A binder for this germin-like protein from Populus trichocarpa faces a site where largely nonpolar β-strands meet more polar loops. Covering nonpolar surface releases water, but any polar group buried along with it needs a new hydrogen-bond partner.

Target sequence: MPPNGGLNPPHIHRRATEILLVLDGTLHVGVVTSNPDNHLITKVLSPGDVFVYPTGLVHFQFHVAKTNAVAIAALSSQNPGVITIANAVFGSNPPINPDVLTKAFQLGKNVVSTLRKQLGGNK

Starting design, a 90-residue minibinder: GLKDPKFDFARARSPNGKIGKLMIEFSSDDDDVDDEIIEIVARIIQELYKRFGPQKLVVKNKVAQKKLKKKLEDKGIDASNLFEDYEDFQ

A model of the two together, with the target as the first chain:
Amino acid sequence: MPPNGGLNPPHIHRRATEILLVLDGTLHVGVVTSNPDNHLITKVLSPGDVFVYPTGLVHFQFHVAKTNAVAIAALSSQNPGVITIANAVFGSNPPINPDVLTKAFQLGKNVVSTLRKQLGGNK
Amino acid sequence: GLKDPKFDFARARSPNGKIGKLMIEFSSDDDDVDDEIIEIVARIIQELYKRFGPQKLVVKNKVAQKKLKKKLEDKGIDASNLFEDYEDFQ
């Protein structure tokens, strides 16, 4: 659960489905379906609202309100795994060859270098 | 809302019909949490234990974790081995 103004950035659970229930406060959430559609489904959750993140799908939570929020997440595995997309791609150690990233994202080397610097530090 | 939340855990269950893990998330890692909210969380966990058996709990907020542990024990739940460190979530 991110702090006020915080973000649980796009991430996946490789080995679990997640059900999220908001108990207090509000939370902006989203999930992206797999290829080829890559459809974004979003919702603003209020207390009592539920959102489902199927296994392996990219999802995020964004806490925009000034008030504190509380949520329960139920995961179908004792070992769900977490891969935070930005950290894996731009923050790996050792770094991914920048030529791979420039080609994969169709970005200039300057942009890739900046992202690696910003995401290669402590997260 | 919170009074009578409709909650469906079916998609979160492992193949053997049990919930694998519960994360109790608070927007702060170290702030105190309203006792009313801790009570609501504890009642939900108690109901889930009745329906699906014991689940492992991950609570990053250590203040809330202590309060929740005490509340679960007051409700007759043996919470001594239910809490996992956040790093084990990974």

All structures and outcomes here are computed, so the effects on binding are predictions and not measurements. Each trial alters the template, the best design so far, and substitutions always refer to the binder. The starting design has no reliable predicted pose.

## Trial 1: L2M

Problem: What does L2M, a more flexible side chain in the N-terminal loop, achieve?

Solution: The variant is level with the template by the score. Neither docks convincingly, and the template stays.

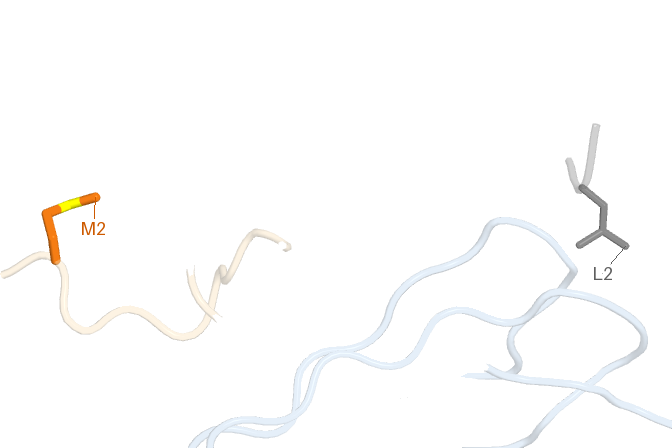
L2M is shown with no target residue close enough to draw; close-ups color old side chains gray, new ones orange and target residues blue. Only one of the repeated predictions is pictured each time, with dashes for its possible hydrogen bonds; the text follows the consensus of the predictions, so the two can differ.

## Trial 2: L2Y

Problem: How does an aromatic ring at the same position, L2Y, fare?

Solution: The score is again about the same. The pose remains uncertain, so leucine is kept.

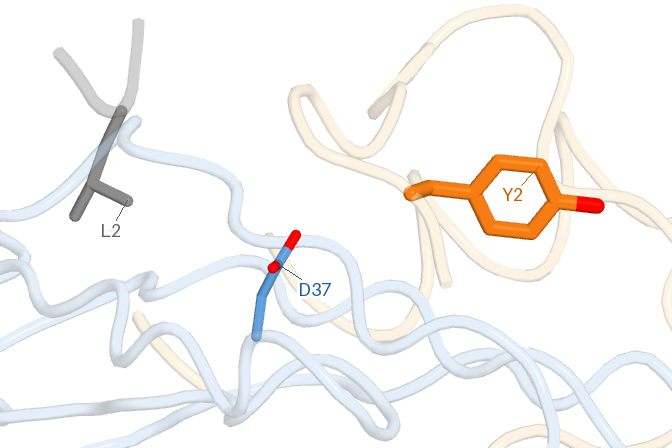
L2Y is shown with target D37.

## Trial 3: E25K and S27N

Problem: In the first strand, E25K reverses a charge and S27N adds an amide. What follows?

Solution: The pair is inferior by the score and is dropped. Without a dependable pose, contacts cannot explain why.

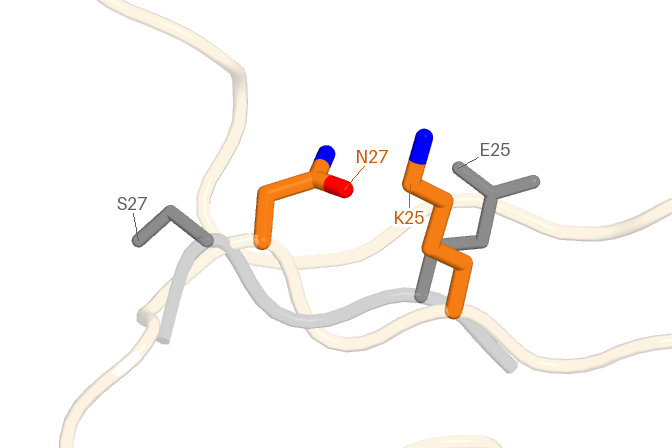
E25K and S27N are shown with no target residue in drawing range.

## Trial 4: S27W

Problem: What happens when S27W puts a large indole on the first strand?

Solution: By the score it is far superior, and it becomes the template. A credible pose appears, with W27 against target G6, N8, L27, Q61, H63 and A69, and its backbone hydrogen-bonded to that of A69. The broad ring probably anchors the strand by covering surface that serine cannot reach.

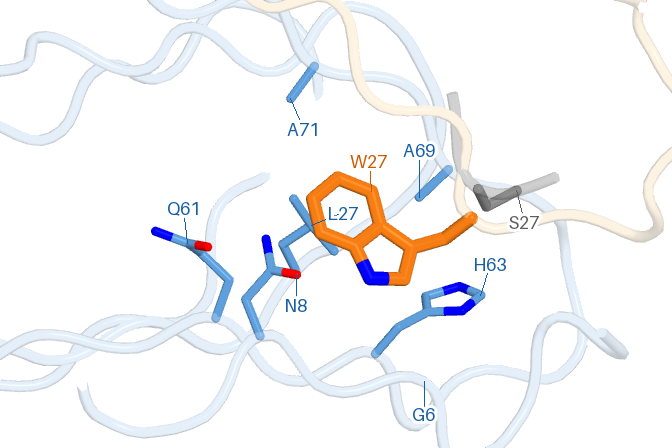
S27W is shown among target G6, N8, L27, Q61, H63 and A69.

## Trial 5: S28D

Problem: How does a negative charge in the following loop, S28D, compare?

Solution: It is far inferior by the score and is discarded. Both side chains touch target N68, but binder M23 stops packing on target A73 and L75, and binder Y86 leaves target V82. The local contact does not explain this, though the distant losses suggest a shifted interface.

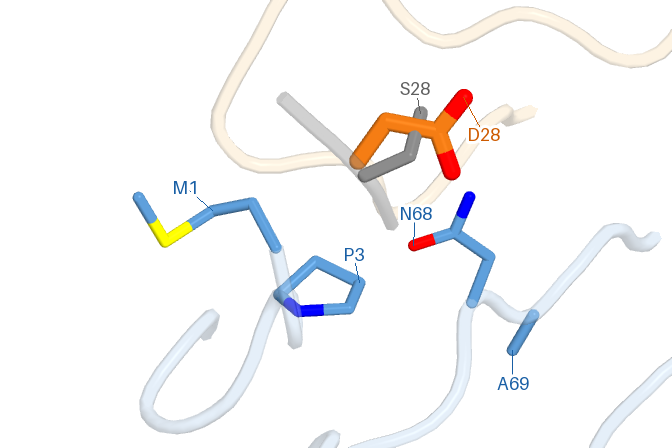
S28D is shown near target M1, P3, N68 and A69.

## Trial 6: F7L

Problem: Does F7L, which removes a ring from the N-terminal loop, matter?

Solution: The score scarcely changes, and the template stands. Neither side chain touches the target consistently. Binder D8 and A12 gain contacts with target I19 and A74 respectively, to no evident benefit.

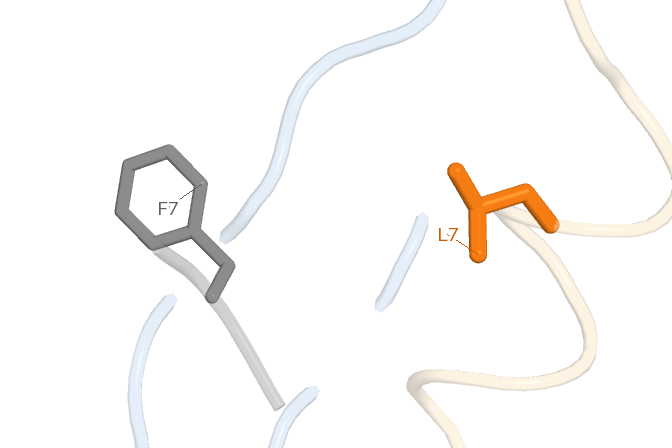
F7L is shown with no target residue near enough to draw.

## Trial 7: N16I

Problem: N16I trades an amide for a branched hydrocarbon in the first helix. What is the effect?

Solution: This design is superior by the score and is carried forward. Asparagine has no stable contact, whereas isoleucine rests on target T17, I19 and S76. Binder P15 also reaches target I19, and binder I19 reaches target A74, although M23 and Y86 lose packing on target A73 and V82. The gain plausibly comes from burying nonpolar surface beneath the helix.

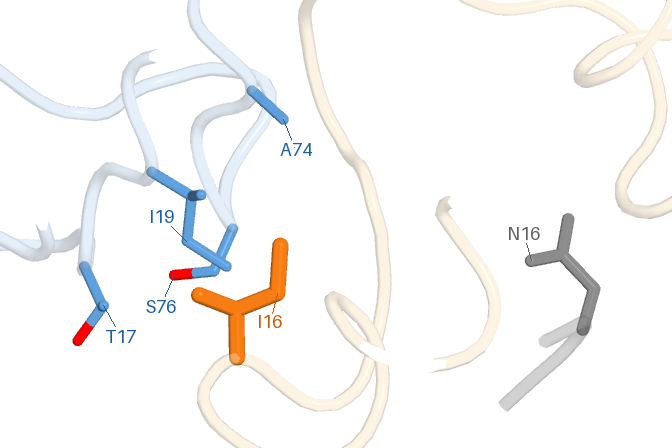
N16I is shown with target T17, I19, A74 and S76.

## Trial 8: W27V

Problem: Valine is nonpolar and favors strands. How does W27V perform?

Solution: It proves far inferior by the score, so tryptophan stays. Valine keeps the backbone bond to target A69 and the packing on H63 and A69, but loses target G6, L7, N8, L27 and Q61. Binder P15 and M23 lose contacts too. Strand pairing alone seems insufficient without the ring's reach.

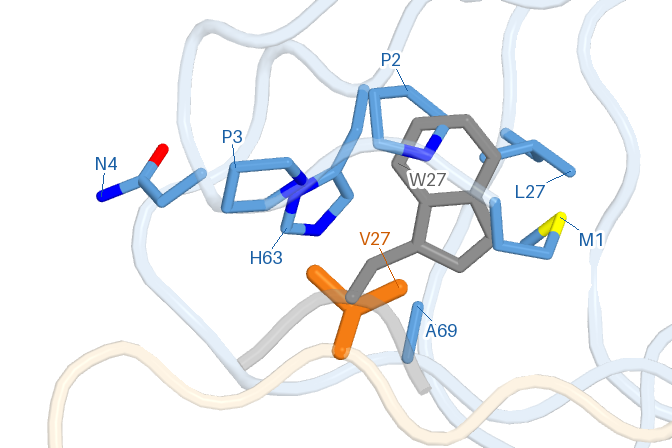
W27V is shown near target P3, L27, H63 and A69.

## Trial 9: K21A and E25S

Problem: What comes of shortening two charged residues on the first strand, with K21A and E25S?

Solution: Together they are superior by the score, and both enter the template. The backbone bonds from positions 21 and 25 to target L75 and A71 persist. Gone are the lysine's packing and hydrogen bond with target Q78, and the glutamate's bond to target N8. Binder K56 now bonds to the Q78 backbone, while W27 loses target L7, N8 and Q61. Smaller, neutral residues may cost less to bury, but neither substitution can be credited alone.

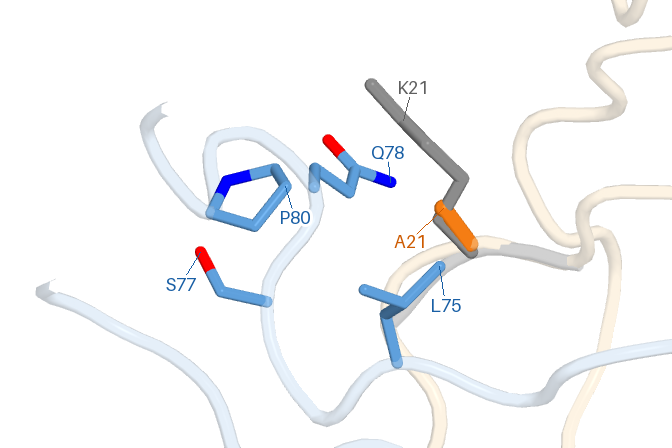
K21A is shown beside target L75, S77, Q78 and P80.

## Trial 10: M23D and S28H

Problem: How does M23D, an acid in mid-strand, fare with S28H in the loop?

Solution: The combination is inferior by the score and is set aside. D23 keeps the backbone bond to target A73 but loses methionine's packing on L75. H28 adds a hydrogen bond to target N68, while binder D32 loses its own and K56 loses its bond to target Q78. W27 regains the contacts it has just lost. A carboxylate beside leucine may be costly, though the two effects cannot be separated.

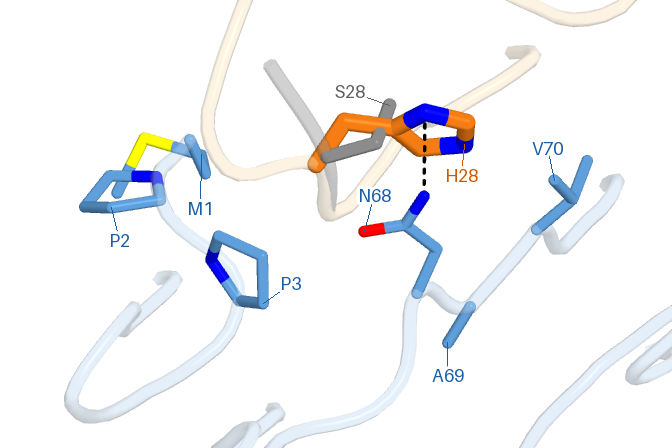
S28H is shown near target P3, N68, A69 and V70.

## Trial 11: P5M and F9M

Problem: What do two methionines do, P5M in the N-terminal loop and F9M in the first helix?

Solution: They leave the score much as it was and are not kept. Position 5 has no lasting contact either way. F9 packs on target L21 and A74, whereas M9 only grazes target I19. Added packing by binder M23, W27 and Y86 may compensate.

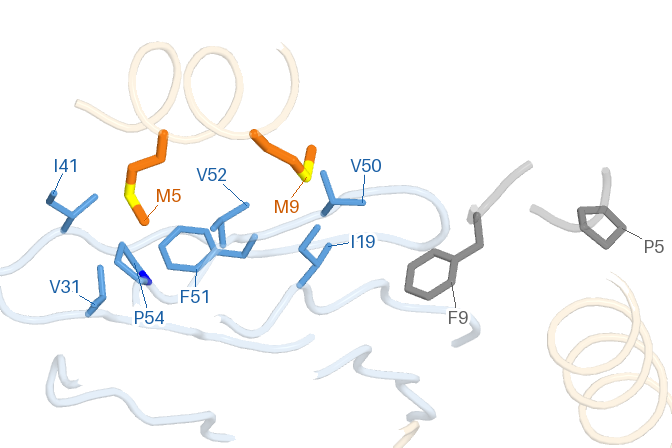
P5M and F9M are shown with target residues including I19, V50, F51 and V52.

## Trial 12: A21V and K56E

Problem: A21V enlarges a residue in the first strand, and K56E reverses a charge in the second. What results?

Solution: By the score this variant is inferior, and the template holds. V21 adds packing on target L75, but binder M23 and F89 lose theirs. E56 still touches target Q78 yet cannot donate lysine's hydrogen bond to its backbone. Either crowding or the missing bond could be responsible.

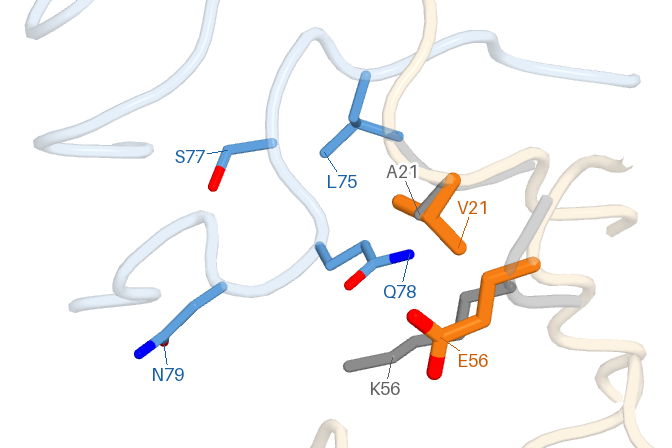
A21V and K56E are shown with target L75, S77, Q78 and N79.

## Trial 13: I24D

Problem: What is the effect of a carboxylate in the middle of the first strand, I24D?

Solution: The design is far inferior by the score and is rejected. Isoleucine packs against target I72, and with aspartate there is no trustworthy pose at all. A charge probably suits this nonpolar contact poorly, and aspartate also tends to destabilize strands.

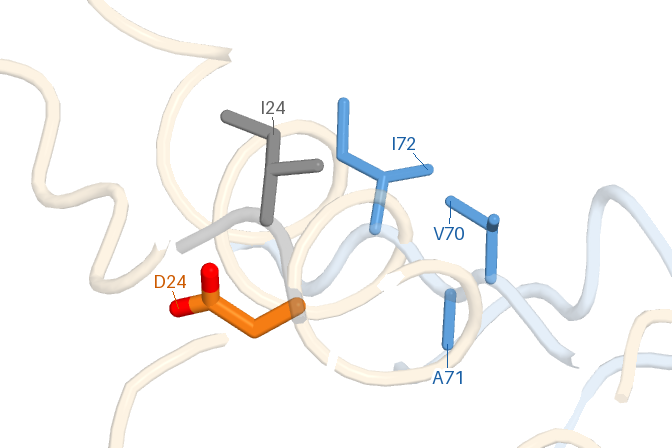
I24D is laid onto the earlier pose, beside target V70, A71 and I72.

## Trial 14: R13A and L22V

Problem: How does the design respond to R13A in the first helix and L22V in the first strand?

Solution: It ties with the template by the score, and neither is adopted. Position 13 only brushes target I19 either way. Position 22 trades target A74 for I72, while binder M23 and F89 leave target L75. The strand appears to tolerate this nonpolar exchange.

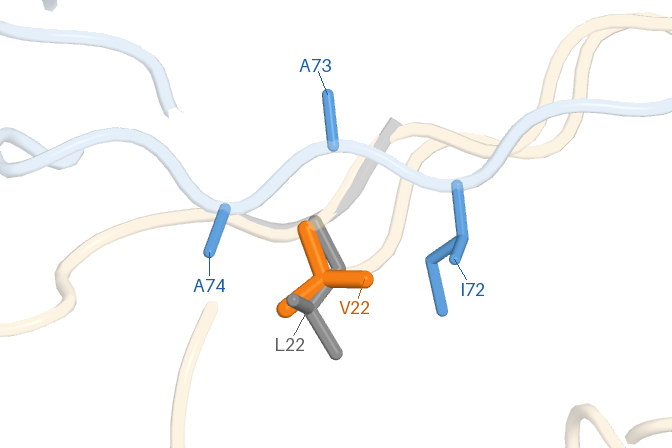
L22V is shown with target I72, A73 and A74.

## Trial 15: P5M

Problem: What does P5M do on its own?

Solution: The score shows no clear change, so proline remains. Unlike proline, methionine here settles on target L23 and P47, and binder W27 regains target Q61. Extra contacts evidently need not improve a design.

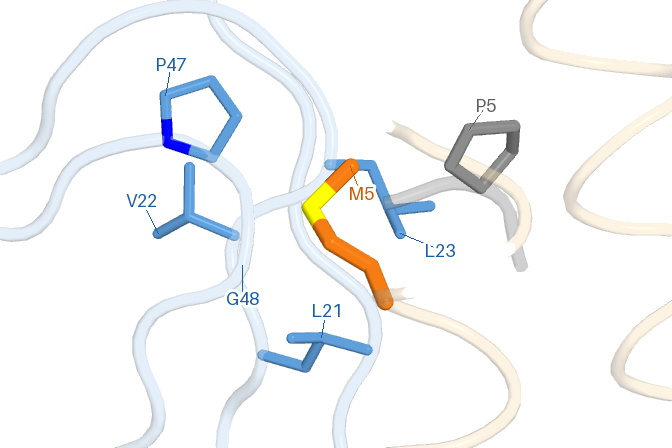
P5M is shown near target L21, L23 and P47.

## Trial 16: I24V

Problem: How does I24V, one carbon smaller, compare?

Solution: The two are comparable by the score, and isoleucine is retained. Valine preserves the packing on target I72. Set beside the aspartate result, this suggests that branched, nonpolar character matters more than exact size.

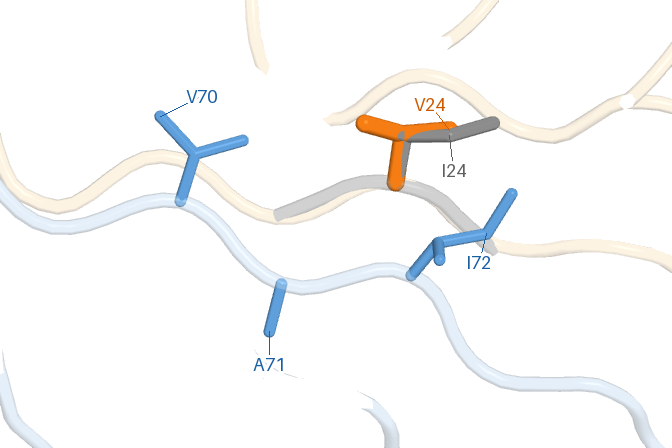
I24V is shown with target V70, A71 and I72.

## Trial 17: D29I

Problem: What follows from D29I, a nonpolar residue in the acidic loop after the first strand?

Solution: The outcome is far inferior by the score, and aspartate stays. D29 hardly meets target P3, while I29 packs on target K66 and makes a backbone hydrogen bond to N68. However, binder S28 and D32 lose their contacts with N68, and F89 leaves target L75. The loop may be rearranging at its neighbors' expense.

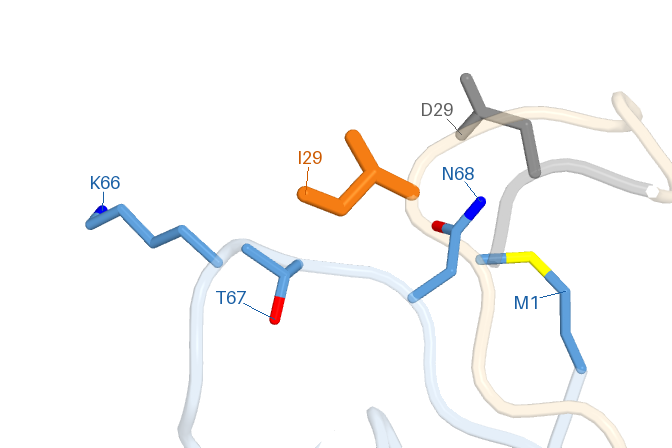
D29I is shown with target M1, K66, T67 and N68.

## Trial 18: K18Y

Problem: What does K18Y, a ring in the loop before the first strand, contribute?

Solution: It is on a par with the template by the score and is not carried forward. Lysine skims target L75 and S76, whereas tyrosine packs on S76. Binder A21, L22 and W27 also gain packing, and the contacts do not explain the lack of benefit.

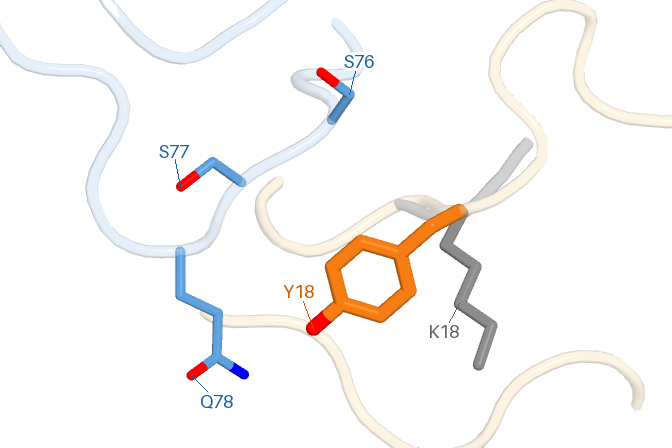
K18Y is shown with target S76, S77 and Q78.

## What this target wants

The best design combines N16I, K21A, E25S and S27W. It is far superior to the start by the score, and its interface is predicted with confidence.

Final sequence: GLKDPKFDFARARSPIGKIGALMISFWSDDDDVDDEIIEIVARIIQELYKRFGPQKLVVKNKVAQKKLKKKLEDKGIDASNLFEDYEDFQ

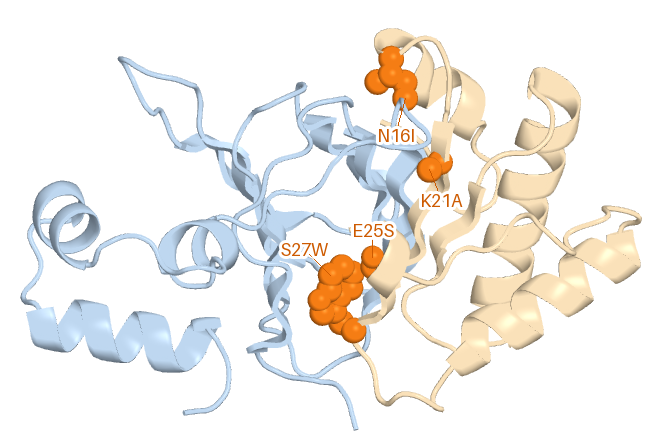
The final complex shows the target in pale blue and the binder in pale orange, with side chains that differ from the start as orange spheres.

The predictions favor a binder strand, residues 20 to 27, paired through its backbone with target A69, A71, A73 and L75. They favor tryptophan at binder position 27, covering target G6, L27, H63 and A69, a branched nonpolar residue at 24 against target I72, and isoleucine at 16 over target T17, I19, A74 and S76. Small, neutral residues at 21 and 25 are favored as a pair.

In the model, binder F9, L22, M23, F26, I37 and F89 extend the nonpolar packing, while S28 and D32 hold target N68 and K56 bonds to target Q78. Binder D34 lies near target D24, a possible repulsion that no substitution tests directly.

The predictions argue against shrinking W27, placing aspartate at 24 or 28, or putting isoleucine at 29. Acids at 23 and 56 are also suspect, though each appears only alongside another substitution.